Mutating a minibinder against a bacterial HPr protein

The target was a bacterial HPr family phosphocarrier protein.

Target sequence: MEHITESVLIQNKFGLHARAASVFVHTAARFSSEIKIGRNGDNDFVNGKSILGVLCMAVSPGNKIIIRAIGKDARVAMDALIELVNNKFGEEE

Starting binder sequence: SEEEESEALAIYIENAIKLFERIEDALDDDEKKEKAKNAVRKAIKNFRKLAKKIKKNPKDYQKYRKEFARIMKSFFKGFDIEEFLKLVEEVTSQ

A model of the two together, with the target as the first chain:
């Protein structure tokens, strides 16, 4: 069982707002691994497959998030989520 | 710093207010959704109060983030989360 933790910078203009949170959660739901997400420097992690949990994080641009993936497909899940964040959730800004 | 994070949260909340105002406008044509309209109006009111608190005293970031989360949780007691996400997509796809 793999346990992968990565940090990634939120760079899109509006941060982890409602649309970005929805895209993140739907991407995470494609994988069997447990996905947890938290703010950098916090011990407070939420379920990355829970739209309410992700929305309540209120992550602004310029902040790092920490993603934890635990499971057989953890590496593939992590790579997909990092790519999504680095592509600004498909937003132009 | 805690002050910088609080100021960023205030900006995030101001953008959330603008989004919620667009959602309210999308609901105005539907008399049958009065509960949903009331939930949106209440959330906007509480977001405005929270943003003012942060601007006056940008310490206590964790307290403000928890208050934001409480406002969102209360909102979703009165507004179906799947319907909310559909409306967000609708008003931001223009």
């Amino acid at each position: 069982m793999e346990h992968i933790t990565e940090s990634v910078l939120i760079q899109n203009k509006f941060g982890l707002h409602a649309r970005a949170a929805s895209v993140f959660v739907h991407t995470a739901a494609r994988f069997s691994s447990e996905i947890k997400i938290g703010r950098n420097g916090d011990n407070d992690f939420v379920n990355g497959k829970s739209i309410l949990g992700v929305l309540c994080m209120a992550v602004s641009p310029g902040n790092k998030i920490i993603i934890r993936a635990i499971g057989k497909d953890a590496r593939v899940a992590m790579d997909a989520l990092i790519e999504l964040v680095n592509n600004k959730f498909g937003e132009e800004e | 710093s805690e002050e910088e994070e609080s100021e960023a949260l205030a900006i995030y909340i101001e953008n959330a207010i603008k989004l919620f105002e667009r959602i309210e406008d999308a609901l105005d044509d539907d008399e049958k959704k009065e509960k949903a309209k009331n939930a949106v109006r209440k959330a906007i009111k509480n977001f405005r109060k929270l943003a003012k608190k942060i601007k006056k005293n940008p310490k206590d970031y964790q307290k403000y983030r928890k208050e934001f989360a409480r406002i969102m949780k209360s909102f979703f007691k009165g507004f179906d989360i799947e319907e909310f996400l559909k409306l967000v997509e609708e008003v931001t796809s223009q």

Every structure and binding outcome described here was computed, and none was measured.

Trial 1. Mutating the binder's Met72 to Phe, in helix 3, worsened predicted binding. Methionine had rested against the target's Leu55, whereas the phenylalanine lost that contact and only grazed Cys56. Both are hydrophobic, so the difficulty was probably one of shape, with a rigid ring unable to settle where a flexible chain had. Met72 stayed.

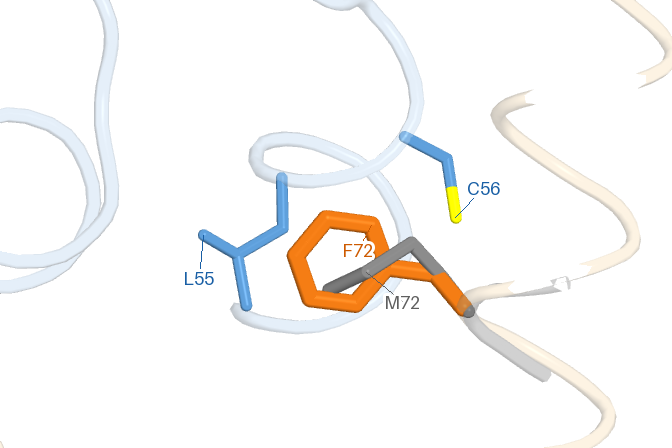
Binder Met72 to Phe beside target Leu55 and Cys56, with the old side chain gray, the new one orange and target residues blue. Each close-up shows one of several predicted models, with close polar atoms joined by dashes; the text follows the consensus of the predictions, so the two can differ.

Trial 2. Tyr12 to Ile in helix 1, with Thr92 to Glu in helix 4, seemed to leave predicted affinity far lower. The tyrosine had hydrogen-bonded to the backbone of target Leu16 and packed against Leu16, His17, Ala58 and Val59, while Thr92 had only brushed Arg19. The variant could not be placed reliably on the target. Losing the well-connected ring was the likelier cause, though the mutations were not separated. Neither was kept.

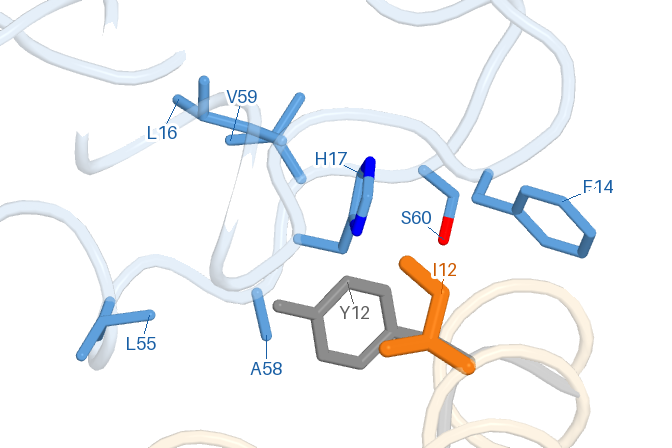
Tyr12 to Ile, with the variant laid onto the earlier pose, near target Leu16, His17, Ala58 and Val59.

Trial 3. Phe68 to Ser in helix 3 and Phe84 to Ile in helix 4 were together expected to weaken the complex greatly. The two rings had covered the target's Ala58 and Ala18, respectively, and without them no dependable binding arrangement emerged. An alanine leaves room for a bulky partner to approach, and the smaller replacements may have left those surfaces poorly covered. Both phenylalanines were retained.

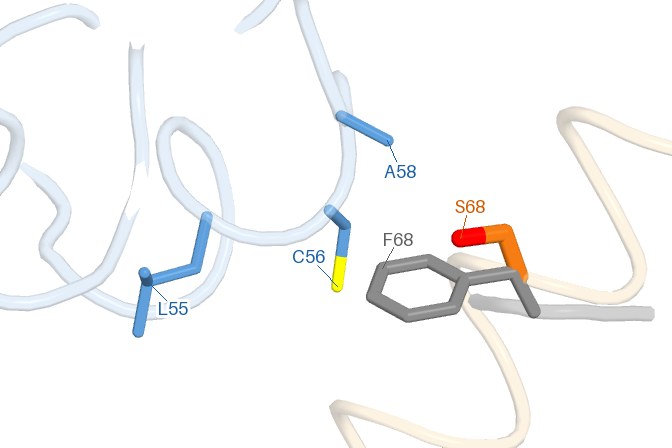
Phe68 to Ser beside target Leu55, Cys56 and Ala58.

Trial 4. With binder Met72 changed to Gln, the predicted verdict was weaker binding. The methionine's contact with target Leu55 gave way to an uncertain docking. Glutamine is about as long as methionine but ends in a polar amide, which a leucine side chain cannot hydrogen-bond with. This suggested that position 72 needed nonpolar character as well as a suitable shape, and the mutation was dropped.

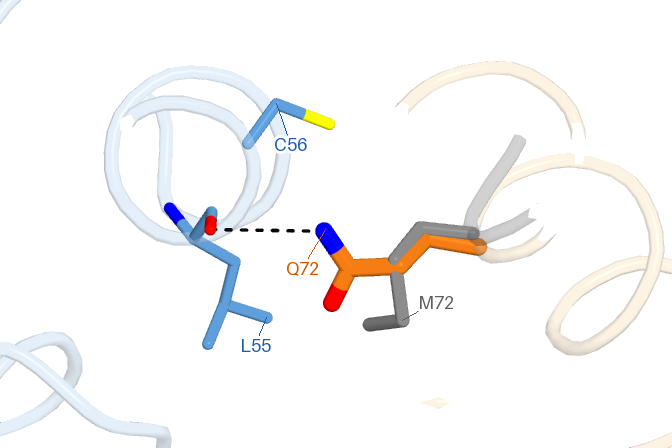
Met72 to Gln next to target Leu55 and Cys56.

Trial 5. Glu5 to Leu and Asn15 to Ser, both in helix 1, appeared to lower modelled affinity. Glu5 had just reached the target's Arg39, and Asn15 had lain against Phe14. The mutations removed a negative charge near an arginine and shortened a packing side chain, but the variant's position was too uncertain to show whether either loss mattered. The starting sequence remained the best design so far.

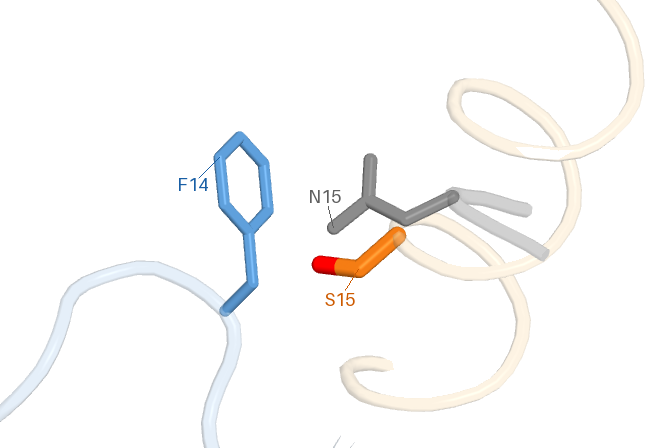
Asn15 to Ser beside target Phe14.

Trial 6. Leu19 to Trp in helix 1, with Met72 to Leu in helix 3, was predicted to strengthen the complex. Leu19 had hardly reached the target's Ala18, while the larger tryptophan packed against His17. At position 72, leucine extended the contact from target Leu55 alone to Leu52, Leu55 and Cys56. A compact, branched hydrocarbon plausibly suited this helical surface better than the ring or amide tried earlier, though either mutation could have supplied the gain. Both were carried forward.

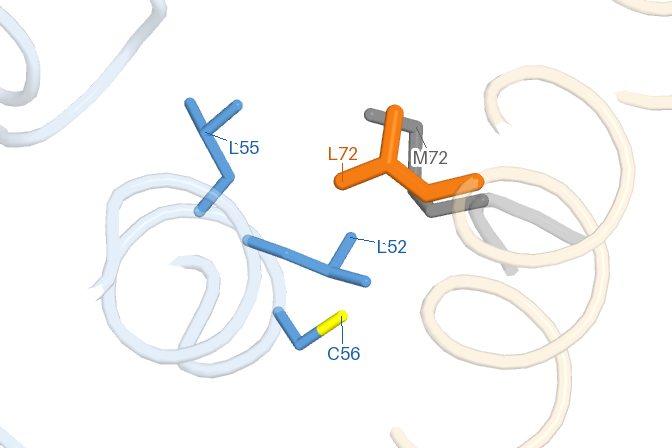
Met72 to Leu against target Leu52, Leu55 and Cys56.

Trial 7. For Ile81 to Glu, in binder helix 4, the computed verdict was a large improvement. Isoleucine had packed against the target's Ile51 and Leu52. Glutamate gave up Leu52 but kept the Ile51 packing, and added hydrogen bonds to Ser50 and the Ile51 backbone. Here a target loop runs into a helix, and the exposed backbone NH groups at the start of a helix are natural partners for a carboxylate, which probably explains the gain.

Elsewhere, the backbones of binder Tyr12 and Ala16 gained hydrogen bonds to target His17, and Trp19 packed against Ala18, while Tyr61 lost its packing against Arg39. This became the best design so far.

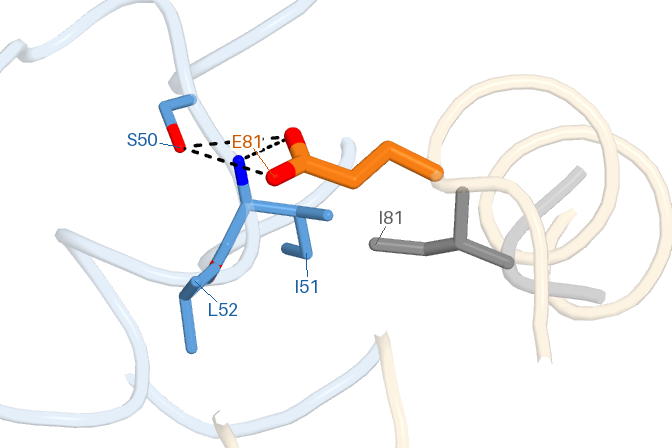
Ile81 to Glu beside target Ser50, Ile51 and Leu52.

Trial 8. Changing binder Tyr12 to Glu seemed to leave predicted affinity much lower. The tyrosine's packing and its hydrogen bonds to target Leu16 and His17 gave way to glancing contacts with Phe14, Ala58, Val59, Ser60 and Pro61. Binder Ala16 also lost its bond to His17, although Trp19 gained one. As a lone mutation, this pointed directly to position 12, where a charged chain apparently could not replace a broad ring lying between two target loops. Tyr12 stayed.

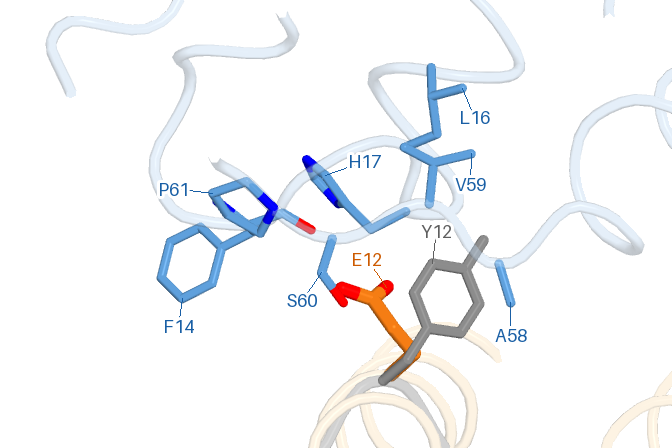
Tyr12 to Glu among target Phe14, Leu16, His17 and Ala58 through Pro61.

Trial 9. Leu85 to Met and Thr92 to Ser, both in helix 4, were expected to strengthen the complex. Met85 touched the same target residues that leucine had (Ser22, Val25, His26 and Ile51), and Ser92 lay against Arg19 as threonine had. Target His17 exchanged its hydrogen bonds to the binder's Tyr12 and Ala16 backbones for one to Trp19. Methionine's flexibility may have eased the fit, but the contacts did not really explain the gain. The pair was adopted into the best design so far.

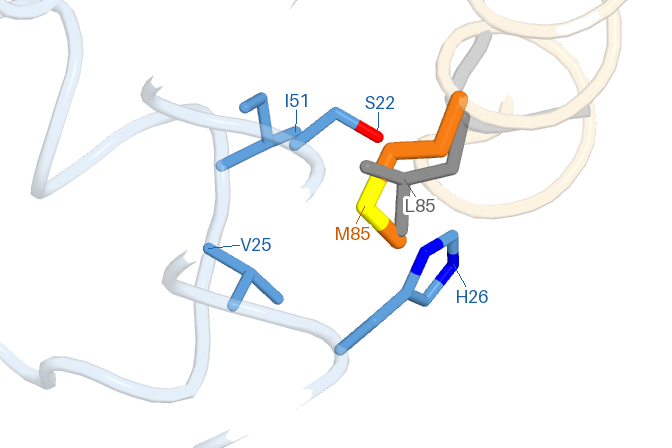
Leu85 to Met against target Ser22, Val25, His26 and Ile51.

Trial 10. With Phe76 to Met in helix 3 and Glu81 to Asp in helix 4, predicted binding worsened sharply. Phe76 had spanned the target's Ile51, Leu52 and Leu55, of which methionine reached only Leu52. Aspartate still bonded to Ser50 and packed against Ser50 and Ile51, but lost the Ile51 backbone hydrogen bond, presumably because it is one carbon shorter. Binder Arg65 also came off target Met57. Either mutation could have been costly, and neither was kept.

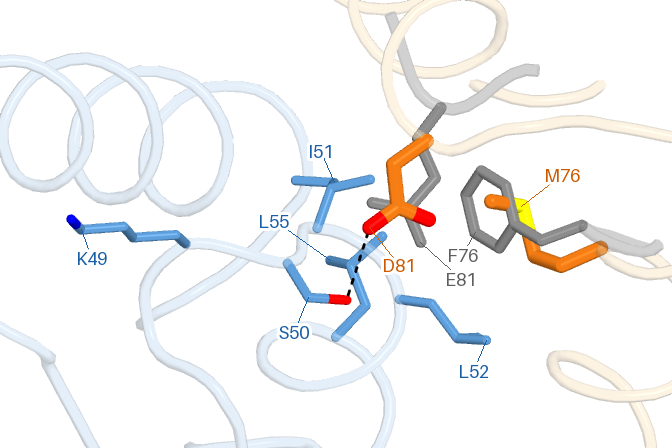
Glu81 to Asp and Phe76 to Met near target Ser50, Ile51, Leu52 and Leu55.

Trial 11. Glu3 to Val and Glu5 to Asp, early in helix 1, appeared to leave modelled affinity about where it was. Position 3 had no lasting target contact in either form. Glu5 had by now formed a salt bridge with target Arg39, which the shorter aspartate lost, and binder Arg65 lost its contact with Met57. Both interactions therefore looked dispensable. The mutations were not carried forward.

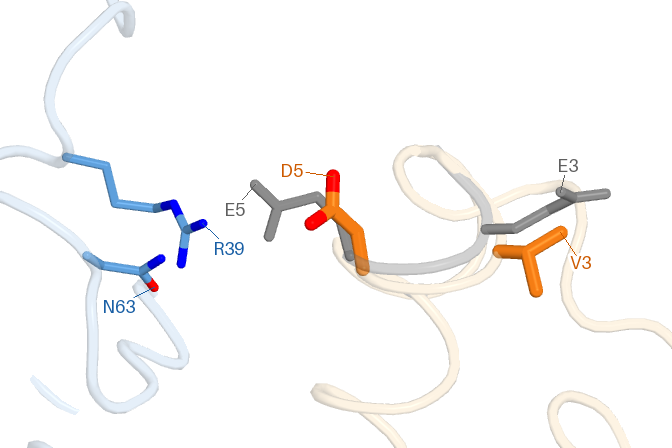
Glu5 to Asp and Glu3 to Val, shown with target Arg39 and Asn63.

Trial 12. Glu7 to Lys in helix 1 and Arg70 to Lys in helix 3 were predicted to leave the complex essentially unchanged. Neither position engaged the target consistently, before or after. One mutation reversed a charge and the other conserved one, but both probably faced solvent. The best design so far was left as it was.

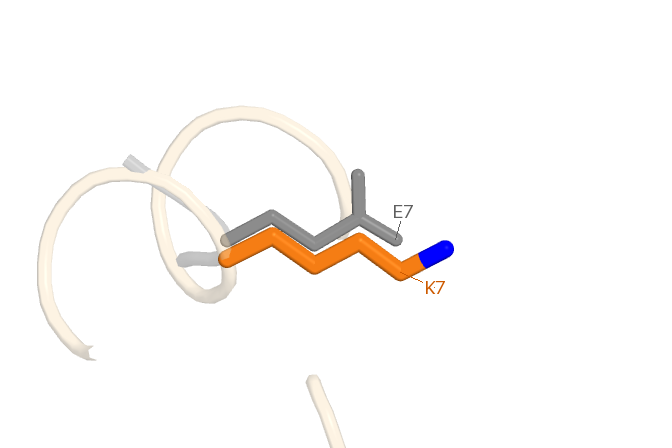
Glu7 to Lys, with no target residue close enough to be drawn.

Trial 13. For Tyr12 to Lys in helix 1, with Ala69 to Asn in helix 3, the predicted verdict was far weaker binding. The binder docked differently. Lys12 left the tyrosine's site around target Leu16 and His17, formed salt bridges with Asp42 and Asp44, and packed against Asp44, Val46 and Cys56. Asn69 lost the contact that alanine had made with Cys56. The new charge pairs apparently could not make up for the original fit, and both mutations were discarded.

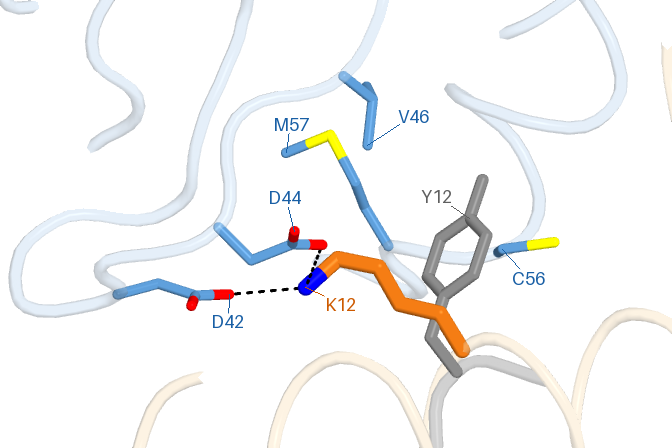
Tyr12 to Lys, with the old binder laid onto the new pose, near target Asp42, Asp44, Val46 and Cys56.

Trial 14. Tyr12 to Phe in helix 1 and Phe68 to Leu in helix 3 seemed to leave predicted affinity about level. Phe12, lacking a hydroxyl, lost the bond to the target's Leu16 backbone and packed only against Ala58. Leu68 merely skimmed Ala58, while binder Asn15 gained contact with Phe14. That so many contacts could go was surprising. Set beside the Ile, Glu and Lys variants, it suggested that the aromatic ring mattered more at position 12 than the hydrogen bond. Neither mutation was adopted.

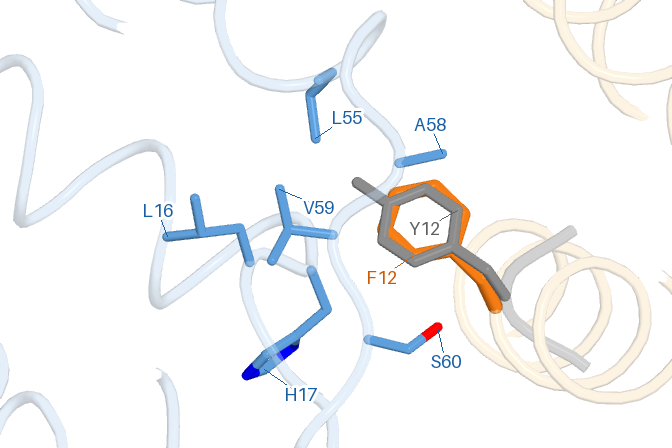
Tyr12 to Phe near target Leu16, His17, Ala58 and Val59.

Trial 15. Binder Glu7 to Lys, this time alone, was expected to make little difference to the complex. Position 7 again stayed clear of the target. Binder Arg65 and Ser92 lost their packing against target Met57 and Arg19, respectively, at no evident cost, so those contacts were probably marginal. Glu7 was retained.

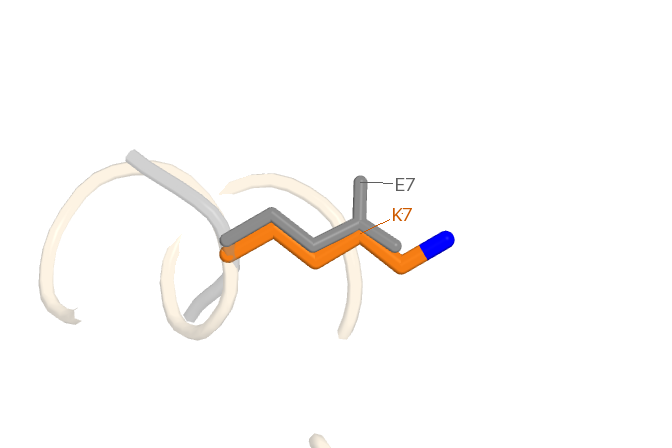
The single mutation Glu7 to Lys, with no target residue near enough to show.

Trial 16. With Phe68 to Asp and Lys73 to Ala, both in helix 3, computed binding worsened greatly. Asp68 only grazed the target's Leu55 and Ala58, where the ring had packed firmly on Ala58. Binder Tyr12 lost Val59 and gained a bond to the Leu55 backbone, and Arg65 lost Met57. Position 73 scarcely touched Leu52 either way, so the likelier cause was a small charged residue facing a nonpolar patch, though it was not tested alone. Both mutations were dropped.

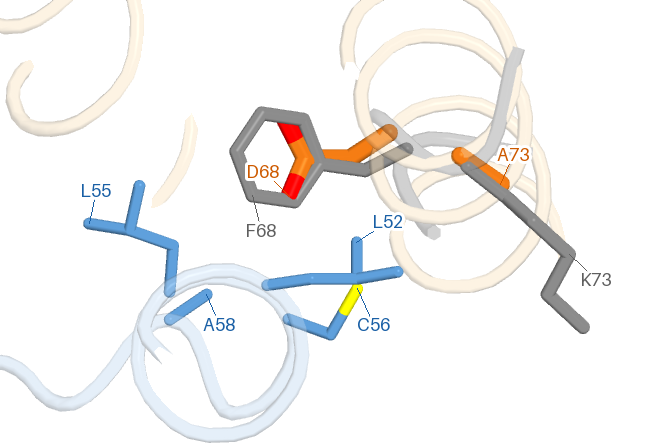
Phe68 to Asp and Lys73 to Ala beside target Leu52, Leu55, Cys56 and Ala58.

Trial 17. Trp19 to Asp in helix 1, with Phe68 to Met in helix 3, appeared to leave predicted affinity much as it was. Tryptophan had bonded to target His17 and packed along His17, Ala18 and Arg19. Aspartate kept only Ala18 but added a hydrogen bond to its backbone, while Met68 covered both Cys56 and Ala58. Binder Asn15 and Phe84 gained contacts with Phe14 and Ala18, respectively, and Tyr12 lost its packing on His17. Gains and losses may have balanced, and neither mutation was kept.

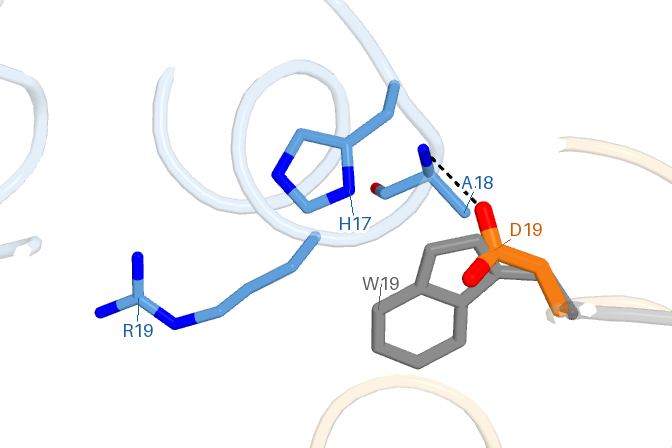
Trp19 to Asp beside target His17, Ala18 and Arg19.

The best design overall was the one from trial 9, carrying Leu19 to Trp, Met72 to Leu, Ile81 to Glu, Leu85 to Met and Thr92 to Ser. It had a confidently modelled interface and was predicted to bind far better than the starting binder.

Final binder sequence: SEEEESEALAIYIENAIKWFERIEDALDDDEKKEKAKNAVRKAIKNFRKLAKKIKKNPKDYQKYRKEFARILKSFFKGFDEEEFMKLVEEVSSQ

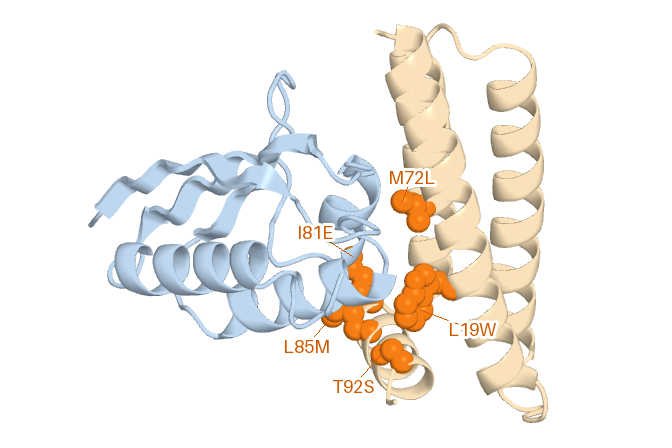
The final complex, with the target pale blue, the binder pale orange and side chains that differ from the start shown as orange spheres.

Against this target, the predictions favored glutamate at binder position 81, reaching both Ser50 and the Ile51 backbone. It was the only gain traced to a single mutation. They also favored an aromatic ring at position 12, near the target loops bearing His17 and Ala58, where Tyr and Phe both served.

Around the target's Ile51 to Ala58 stretch, the predictions favored nonpolar binder side chains: Phe, Leu or Met at 68, Leu at 72, and Phe at 76 and 84, with Met85 reaching across to Val25 and His26. Most of that evidence came from paired mutations. Position 19 accepted either Trp or Asp in the combinations tried, and positions 3, 7 and 70 appeared to matter little.

The predictions argued against Glu at 12 and against Phe or Gln at 72. Less certainly, since each came with a second mutation, they disfavored Ile or Lys at 12, small polar residues at 68, and shortening Glu81 to Asp.